# Nanobody edits at a helix-and-strand site on a HicB-like antitoxin

This site on a HicB-like antitoxin domain-containing protein from Bacteria candidate phyla posed a problem of mixed chemistry. A target helix carries leucine, valine and tryptophan among charged residues, so a binder must cover nonpolar surface without stranding the polar groups beside it. All structures and outcomes described here were computed at the binding interface, not measured.

Target sequence: MKKTGTAHKIYNYIAIFDPAEEGGFNVSFPAFPGCVTFGKTFEEAKGKAREVLGLWLEELFARRERIPMRKSRPIIDEVEVTVRTR

Starting nanobody (VHH): QVQLVQSGGGLVQAGGSLRLSCAASVRGSTGYLMGWYRQAPGKQRELVADIKLLGSTTYADSGKGRFTISRDNAKNTVYLQMNRLKPEDTAVYYCHAKLSGSGGATAWGQGTQVTVSS

A model of the two together, with the target as the first chain:
Amino acid sequence: MKKTGTAHKIYNYIAIFDPAEEGGFNVSFPAFPGCVTFGKTFEEAKGKAREVLGLWLEELFARRERIPMRKSRPIIDEVEVTVRTR
Amino acid sequence: QVQLVQSGGGLVQAGGSLRLSCAASVRGSTGYLMGWYRQAPGKQRELVADIKLLGSTTYADSGKGRFTISRDNAKNTVYLQMNRLKPEDTAVYYCHAKLSGSGGATAWGQGTQVTVSS
């Protein structure tokens, strides 16, 4: 293969794997609202996440839209608060 | 294996509206292209509208301006809102989808009758 003008680029985005009530994991990407999928196990969900993200990015490229690029790693954490409930 | 389950349709007077829905039965299959074809008696099945994963749409001229396609990716569901219906919109409407992992094959729904009376 000799395509010098065609390159593959690696993209990294945060995926959220939420356990589903029925088992398995619901997958979403905070950077791309609507980019969602599901897997029956965590390993399957990881594979499905790569698949749907790839499809999403390919469509963004086809639309010539700007793809958000990660300059620094986001931090995802929990914030605890106590509130009075009456 | 993967089923597209349609709902909506029926009989309506000219000028009326109907909303069609179509959901993929299997979770985890991404519908990267979803939409509707229709087939009137004696005619070839023709595209009505489709929508890509990110929401890019295509409309056939026959429904342009009257029909709106949309999707809910969390439900793996596509919707067709049909307004100002005409007798010539009478047909069986078939949901279609290209799903991830299907080798590019098109899955089809069972069909729903839309009848527009004058």

Residues are numbered sequentially along each chain, without an antibody numbering scheme. Edits were made to the binder, and each design was compared with the baseline, the best design up to that point.

## CDR2 along the target helix

Leu53Lys was predicted to be severely damaging. The binder's Leu53 had rested against target Leu55 and Trp56, with a backbone hydrogen bond to Glu59. With lysine, no reliable binding arrangement emerged, plausibly because a charge is costly to bury against nonpolar side chains.

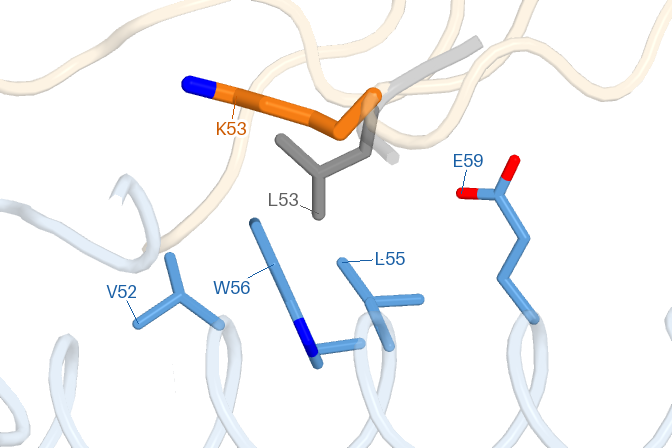
Leu53Lys near target Val52, Leu55, Trp56 and Glu59, with the old side chain gray, the new one orange and target residues blue. Each close-up shows one of several predicted models, with close polar atoms joined by dashes; the text goes by what most predictions agree on, which may be fewer bonds.

Ser56Tyr scored above the baseline and was carried forward. Serine had only grazed target Glu59 and Arg63, whereas tyrosine packed against Arg63 and hydrogen-bonded to Glu65. An aromatic ring offers arginine a broad surface, which may have outweighed the lost contact between binder Tyr32 and target Leu55.

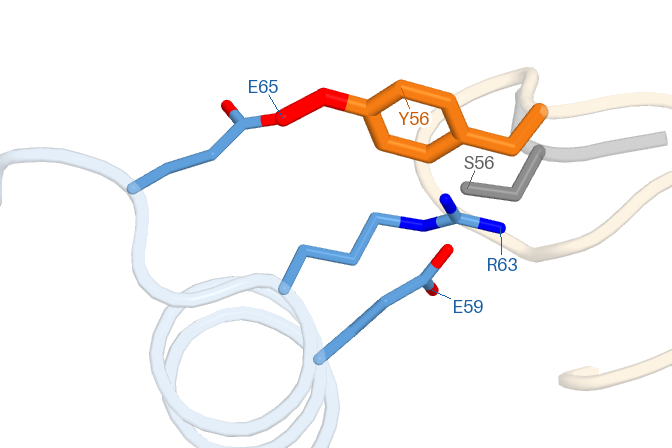
Ser56Tyr with target Glu59, Arg63 and Glu65.

## CDR1 and CDR2 across the helix and strands

Thr30Leu with Leu53Gln ranked far lower, and the complex could not be modelled with confidence. In CDR1, Thr30 had contacted target Val52 and Leu55, beside the surface covered by Leu53. A polar glutamine probably suited that surface poorly, but the two edits were not separated.

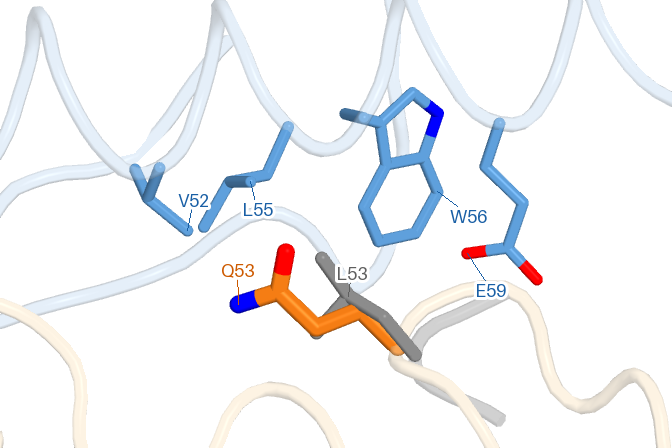
Leu53Gln with target Val52, Leu55, Trp56 and Glu59.

For Arg27Asn, the predicted effect was strongly negative. This CDR1 arginine had formed a salt bridge with target Glu22, hydrogen-bonded to Asn26 and lain against Phe38 on a strand. Short, neutral asparagine presumably could not span these partners, and the binder's placement became uncertain.

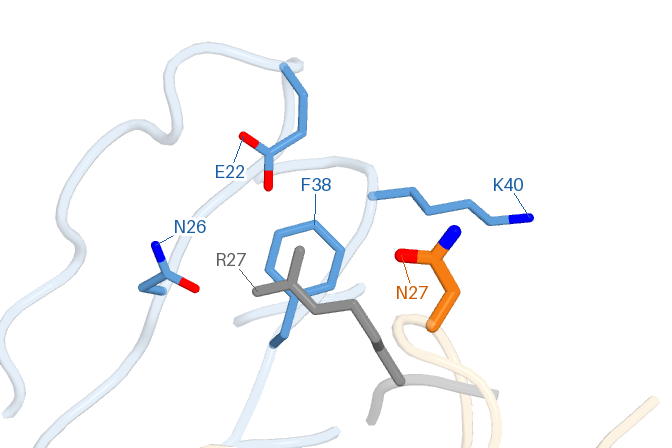
Arg27Asn with target Glu22, Asn26, Phe38 and Lys40.

Leu54Thr was predicted to bind better and joined Tyr56 in the baseline. Leucine had packed against target Trp56, Glu59 and Leu60. Threonine gave up Leu60, kept the other contacts and the backbone hydrogen bond to Glu59, and added a further hydrogen bond to that glutamate. Its methyl and hydroxyl groups seemed suited to this boundary between nonpolar and charged surface. The design gained even though binder Tyr56 lost its bond to Glu65.

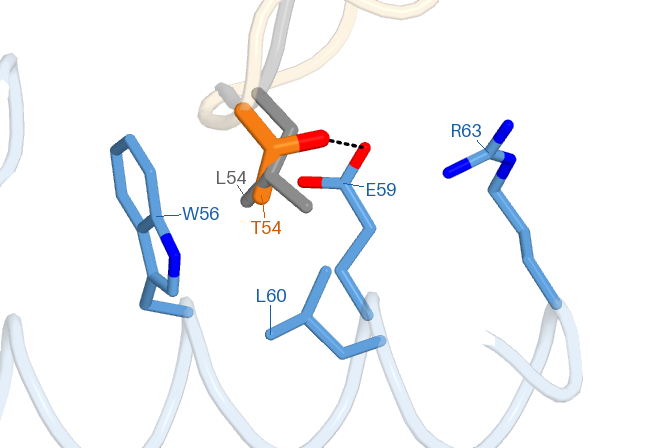
Leu54Thr with target Trp56, Glu59, Leu60 and Arg63.

## The surface around target Trp56

Leu53Thr scored far below the baseline, with no dependable model of the complex. The side chain just accepted at binder position 54 was probably too short and polar to replace leucine against target Leu55 and Trp56.

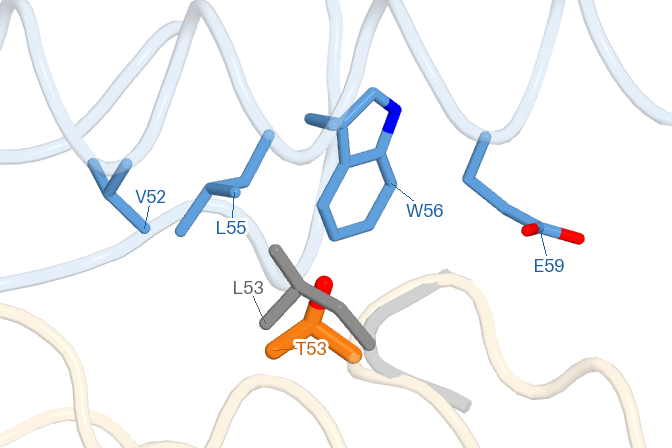
Leu53Thr with target Val52, Leu55, Trp56 and Glu59.

Leu53Ile with Thr58Asn ranked lower. Isoleucine retained target Trp56 but lost Leu55 and the backbone bond to Glu59. Binder Thr54 also lost its hydrogen bonds to Glu59, which instead formed a salt bridge with binder Lys52. Position 58 made no consistent target contact before or after, pointing tentatively to isoleucine as the cause.

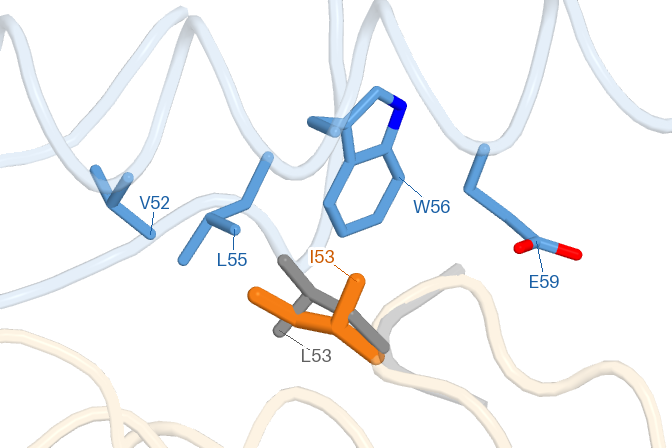
Leu53Ile with target Val52, Leu55, Trp56 and Glu59.

## The polar borders of the site

Arg27Tyr with Thr54Lys was predicted to bind much worse, and no trustworthy complex was obtained. Tyrosine removed the charge that had paired with target Glu22, while lysine replaced the compact threonine beside Trp56 and Glu59. Either edit could have been responsible.

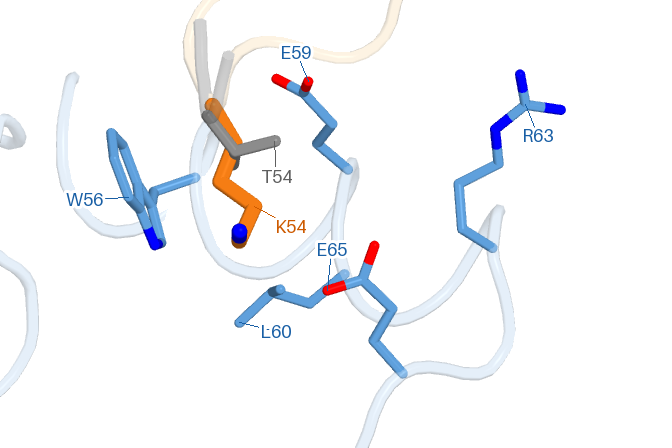
Thr54Lys with target Trp56, Glu59, Leu60, Arg63 and Glu65.

Gly28Asp with Tyr56Ala had a large negative predicted effect. Asp28 kept glycine's backbone hydrogen bond to target Lys48 and formed a salt bridge with Lys40, but also lay near the like-charged Glu44. Ala56 still touched Arg63, without a ring to cover it. Binder Leu53 gained target Val52, and Thr30 lost Leu55. Charge repulsion and reduced packing may both have contributed.

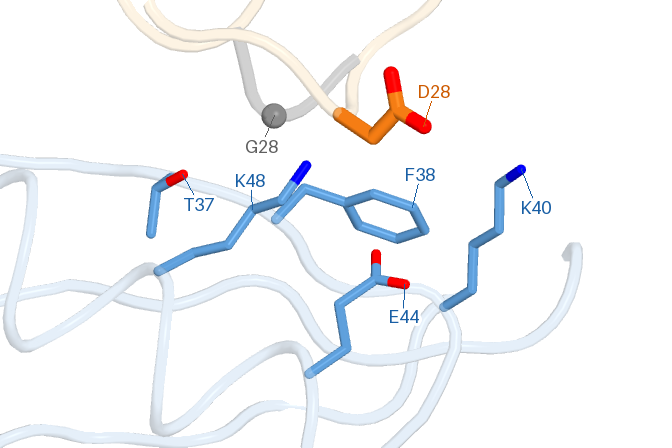
Gly28Asp with target Thr37, Phe38, Lys40, Glu44 and Lys48.

Lys52Phe with Thr54Pro ranked far lower and left the binding mode unresolved. Both original residues had contacted target Glu59. Phenylalanine removed a positive charge beside it, and proline has neither a hydroxyl nor a backbone NH to donate a hydrogen bond. Their individual costs remained unknown.

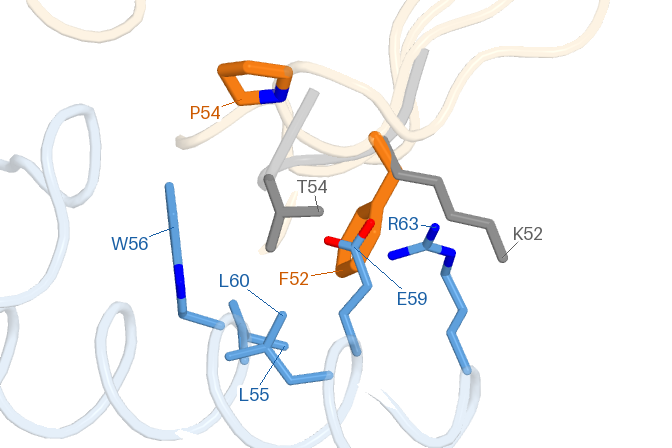
Lys52Phe and Thr54Pro laid onto the baseline's pose, with target Leu55, Trp56, Glu59, Leu60 and Arg63.

Lys52Arg with Thr54Val was predicted to be tolerated, scoring about level with the baseline, which was retained. Arginine packed against target Glu59 as lysine had. Valine kept the backbone bond to Glu59 and lost the additional one, but reached Leu60, while binder Tyr56 regained its bond to Glu65. These changes may have balanced out, and the hydroxyl was dispensable in this combination.

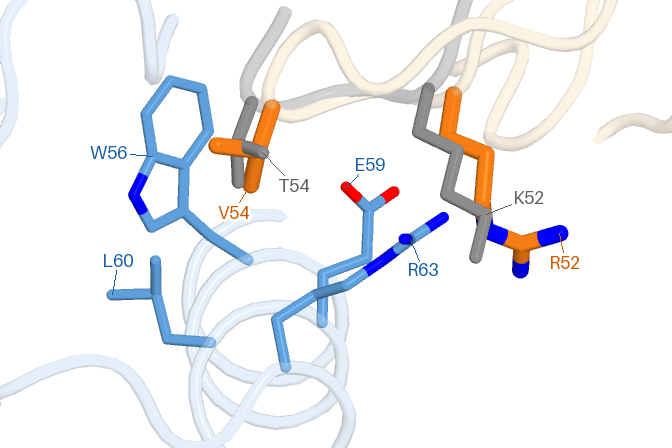
Lys52Arg and Thr54Val with target Trp56, Glu59, Leu60 and Arg63.

## Binder positions 53 and 28

Leu53Asn was predicted to be highly damaging. Asparagine resembles leucine in outline but is polar, and of leucine's target partners it kept only Trp56. Binder residues 53 and 54 both lost their hydrogen bonds to Glu59, and Thr30 moved from target Leu55 to Val52 and Thr37. Neither those new contacts nor a salt bridge from binder Lys52 to Glu59 made up the deficit.

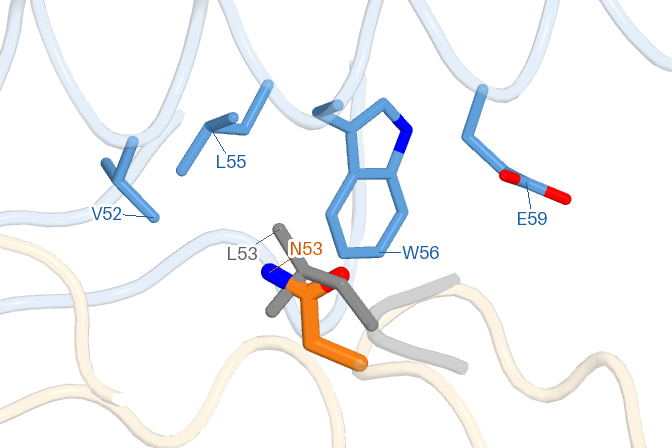
Leu53Asn with target Val52, Leu55, Trp56 and Glu59.

Leu53Tyr scored below the baseline. The larger ring packed against target Cys35, Val52 and Trp56 and hydrogen-bonded to the Val36 backbone, but lost Leu55. Binder Thr30 gained Val52, and Lys52 paired with Glu59. The hydrogen bonds from residues 53 and 54 to Glu59 again disappeared, suggesting that the new contacts came at the expense of CDR2's seating on the helix.

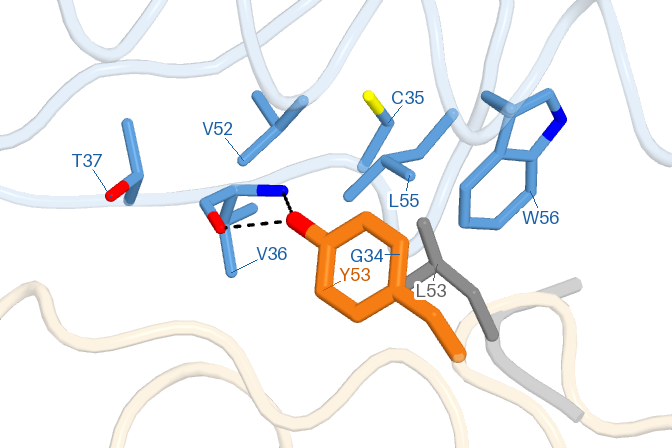
Leu53Tyr with target Gly34, Cys35, Val36, Thr37, Val52, Leu55 and Trp56.

Leu53Ile alone was also predicted to bind worse, showing that the earlier decline did not require Thr58Asn. As before, isoleucine touched only target Trp56, and the Lys52 salt bridge replaced the loop's hydrogen bonds to Glu59. Isoleucine is as large and nonpolar as leucine, so its branching next to the backbone was the likely difficulty.

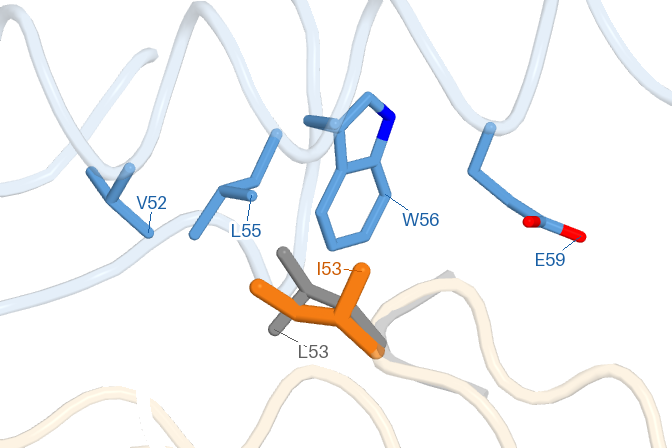
Leu53Ile as a single edit, with target Val52, Leu55, Trp56 and Glu59.

Gly28Asp alone ranked lower, though less severely than with Tyr56Ala, which implied a further cost from removing the tyrosine. The backbone bond to target Lys48 persisted, and the contacts did not explain the decline. Glycine's small size or flexibility may have mattered.

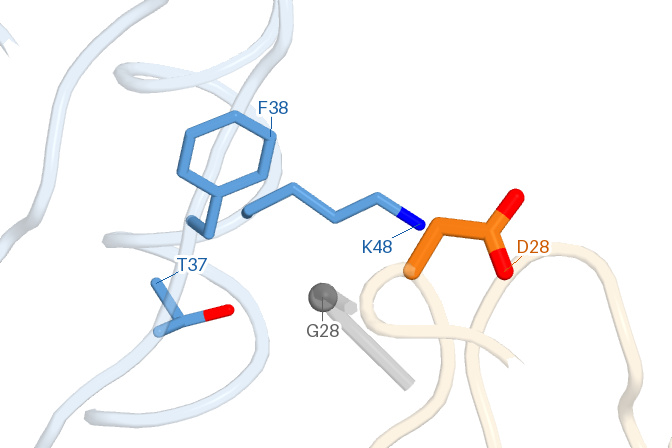
Gly28Asp with target Thr37, Phe38 and Lys48.

With Leu53Val, the predicted effect was sharply negative. Valine touched target Trp56 but not Leu55, and residues 53 and 54 lost their hydrogen bonds to Glu59. The Lys52 salt bridge appeared again, along with a hydrogen bond from binder Tyr56 to Arg63. Valine branches like isoleucine but is smaller, which may explain its larger penalty.

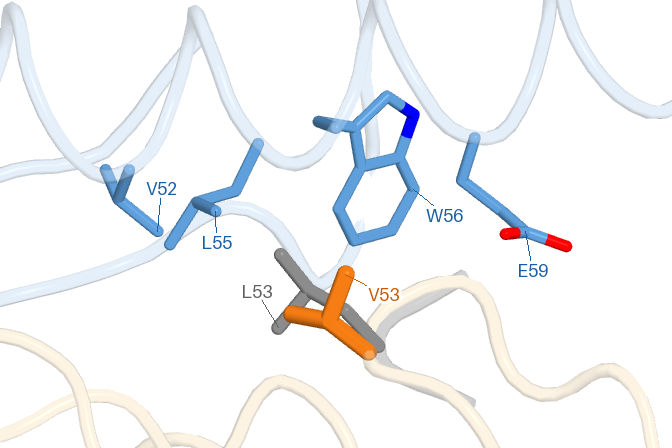
Leu53Val with target Val52, Leu55, Trp56 and Glu59.

## CDR1 against the target helix

Thr30Ile with Tyr32Val was predicted to be advantageous and became the baseline. Residue 30 moved from target Leu55 to Glu51 and Val52, while Val32 packed against Leu55, which tyrosine had only brushed. Binder Gly28 gained a backbone hydrogen bond to target Thr37. The aliphatic pair appeared to cover the helix more fully, although neither edit was tested alone.

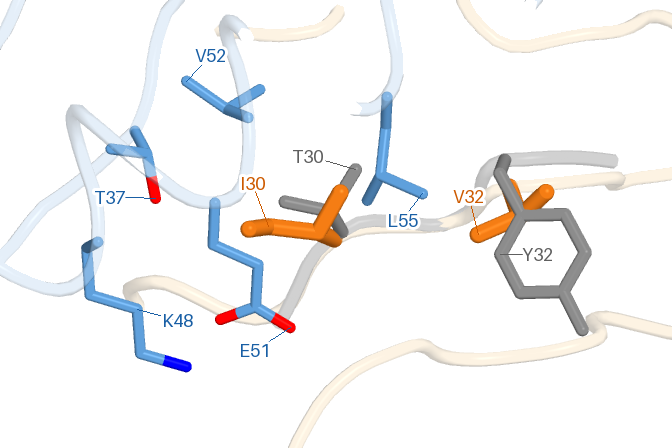
Thr30Ile and Tyr32Val with target Thr37, Lys48, Glu51, Val52 and Leu55.

## The resulting interface

The best design overall combined Thr30Ile, Tyr32Val, Leu54Thr and Ser56Tyr. It ranked far above the starting nanobody, and its interface was predicted with confidence.

Final sequence: QVQLVQSGGGLVQAGGSLRLSCAASVRGSIGVLMGWYRQAPGKQRELVADIKLTGYTTYADSGKGRFTISRDNAKNTVYLQMNRLKPEDTAVYYCHAKLSGSGGATAWGQGTQVTVSS

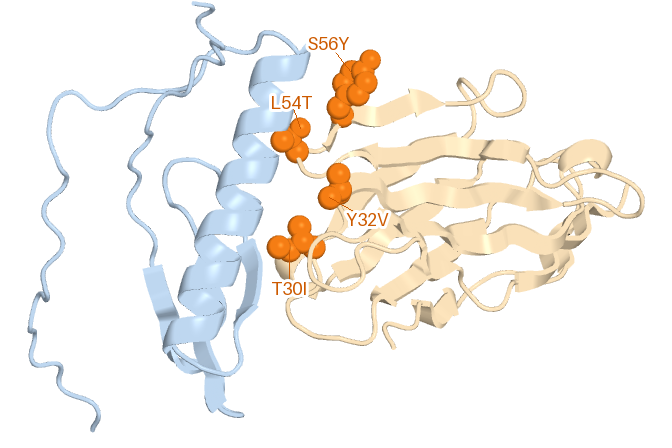
The whole final complex, with the target pale blue, the binder pale orange and side chains that differ from the start as orange spheres.

## What the target wants from a binder

The predictions favored leucine at binder position 53, against target Val52, Leu55 and Trp56, with the backbones of residues 53 and 54 hydrogen-bonded to Glu59. Around this core they favored compact threonine at 54, tyrosine at 56 against Arg63, and the Ile30 and Val32 pair along the helix. Lysine at 52 lay against Glu59, and arginine there was tolerated together with Val54.

Toward the strands, they favored glycine at 28, bonded through its backbone to target Thr37 and Lys48, and arginine at 27 against Asn26 and Phe38, although its salt bridge to Glu22 was absent from the final model. Framework Asn73 bonded to the target's Gly34 backbone, and CDR3 Ser100 and Gly101 to Glu51, but these positions were never varied.

The predictions argued against charged, polar, β-branched or aromatic replacements for Leu53, asparagine at 27 and aspartate at 28. New contacts, even a salt bridge, did not compensate in any design that lost the CDR2 hydrogen bonds to Glu59.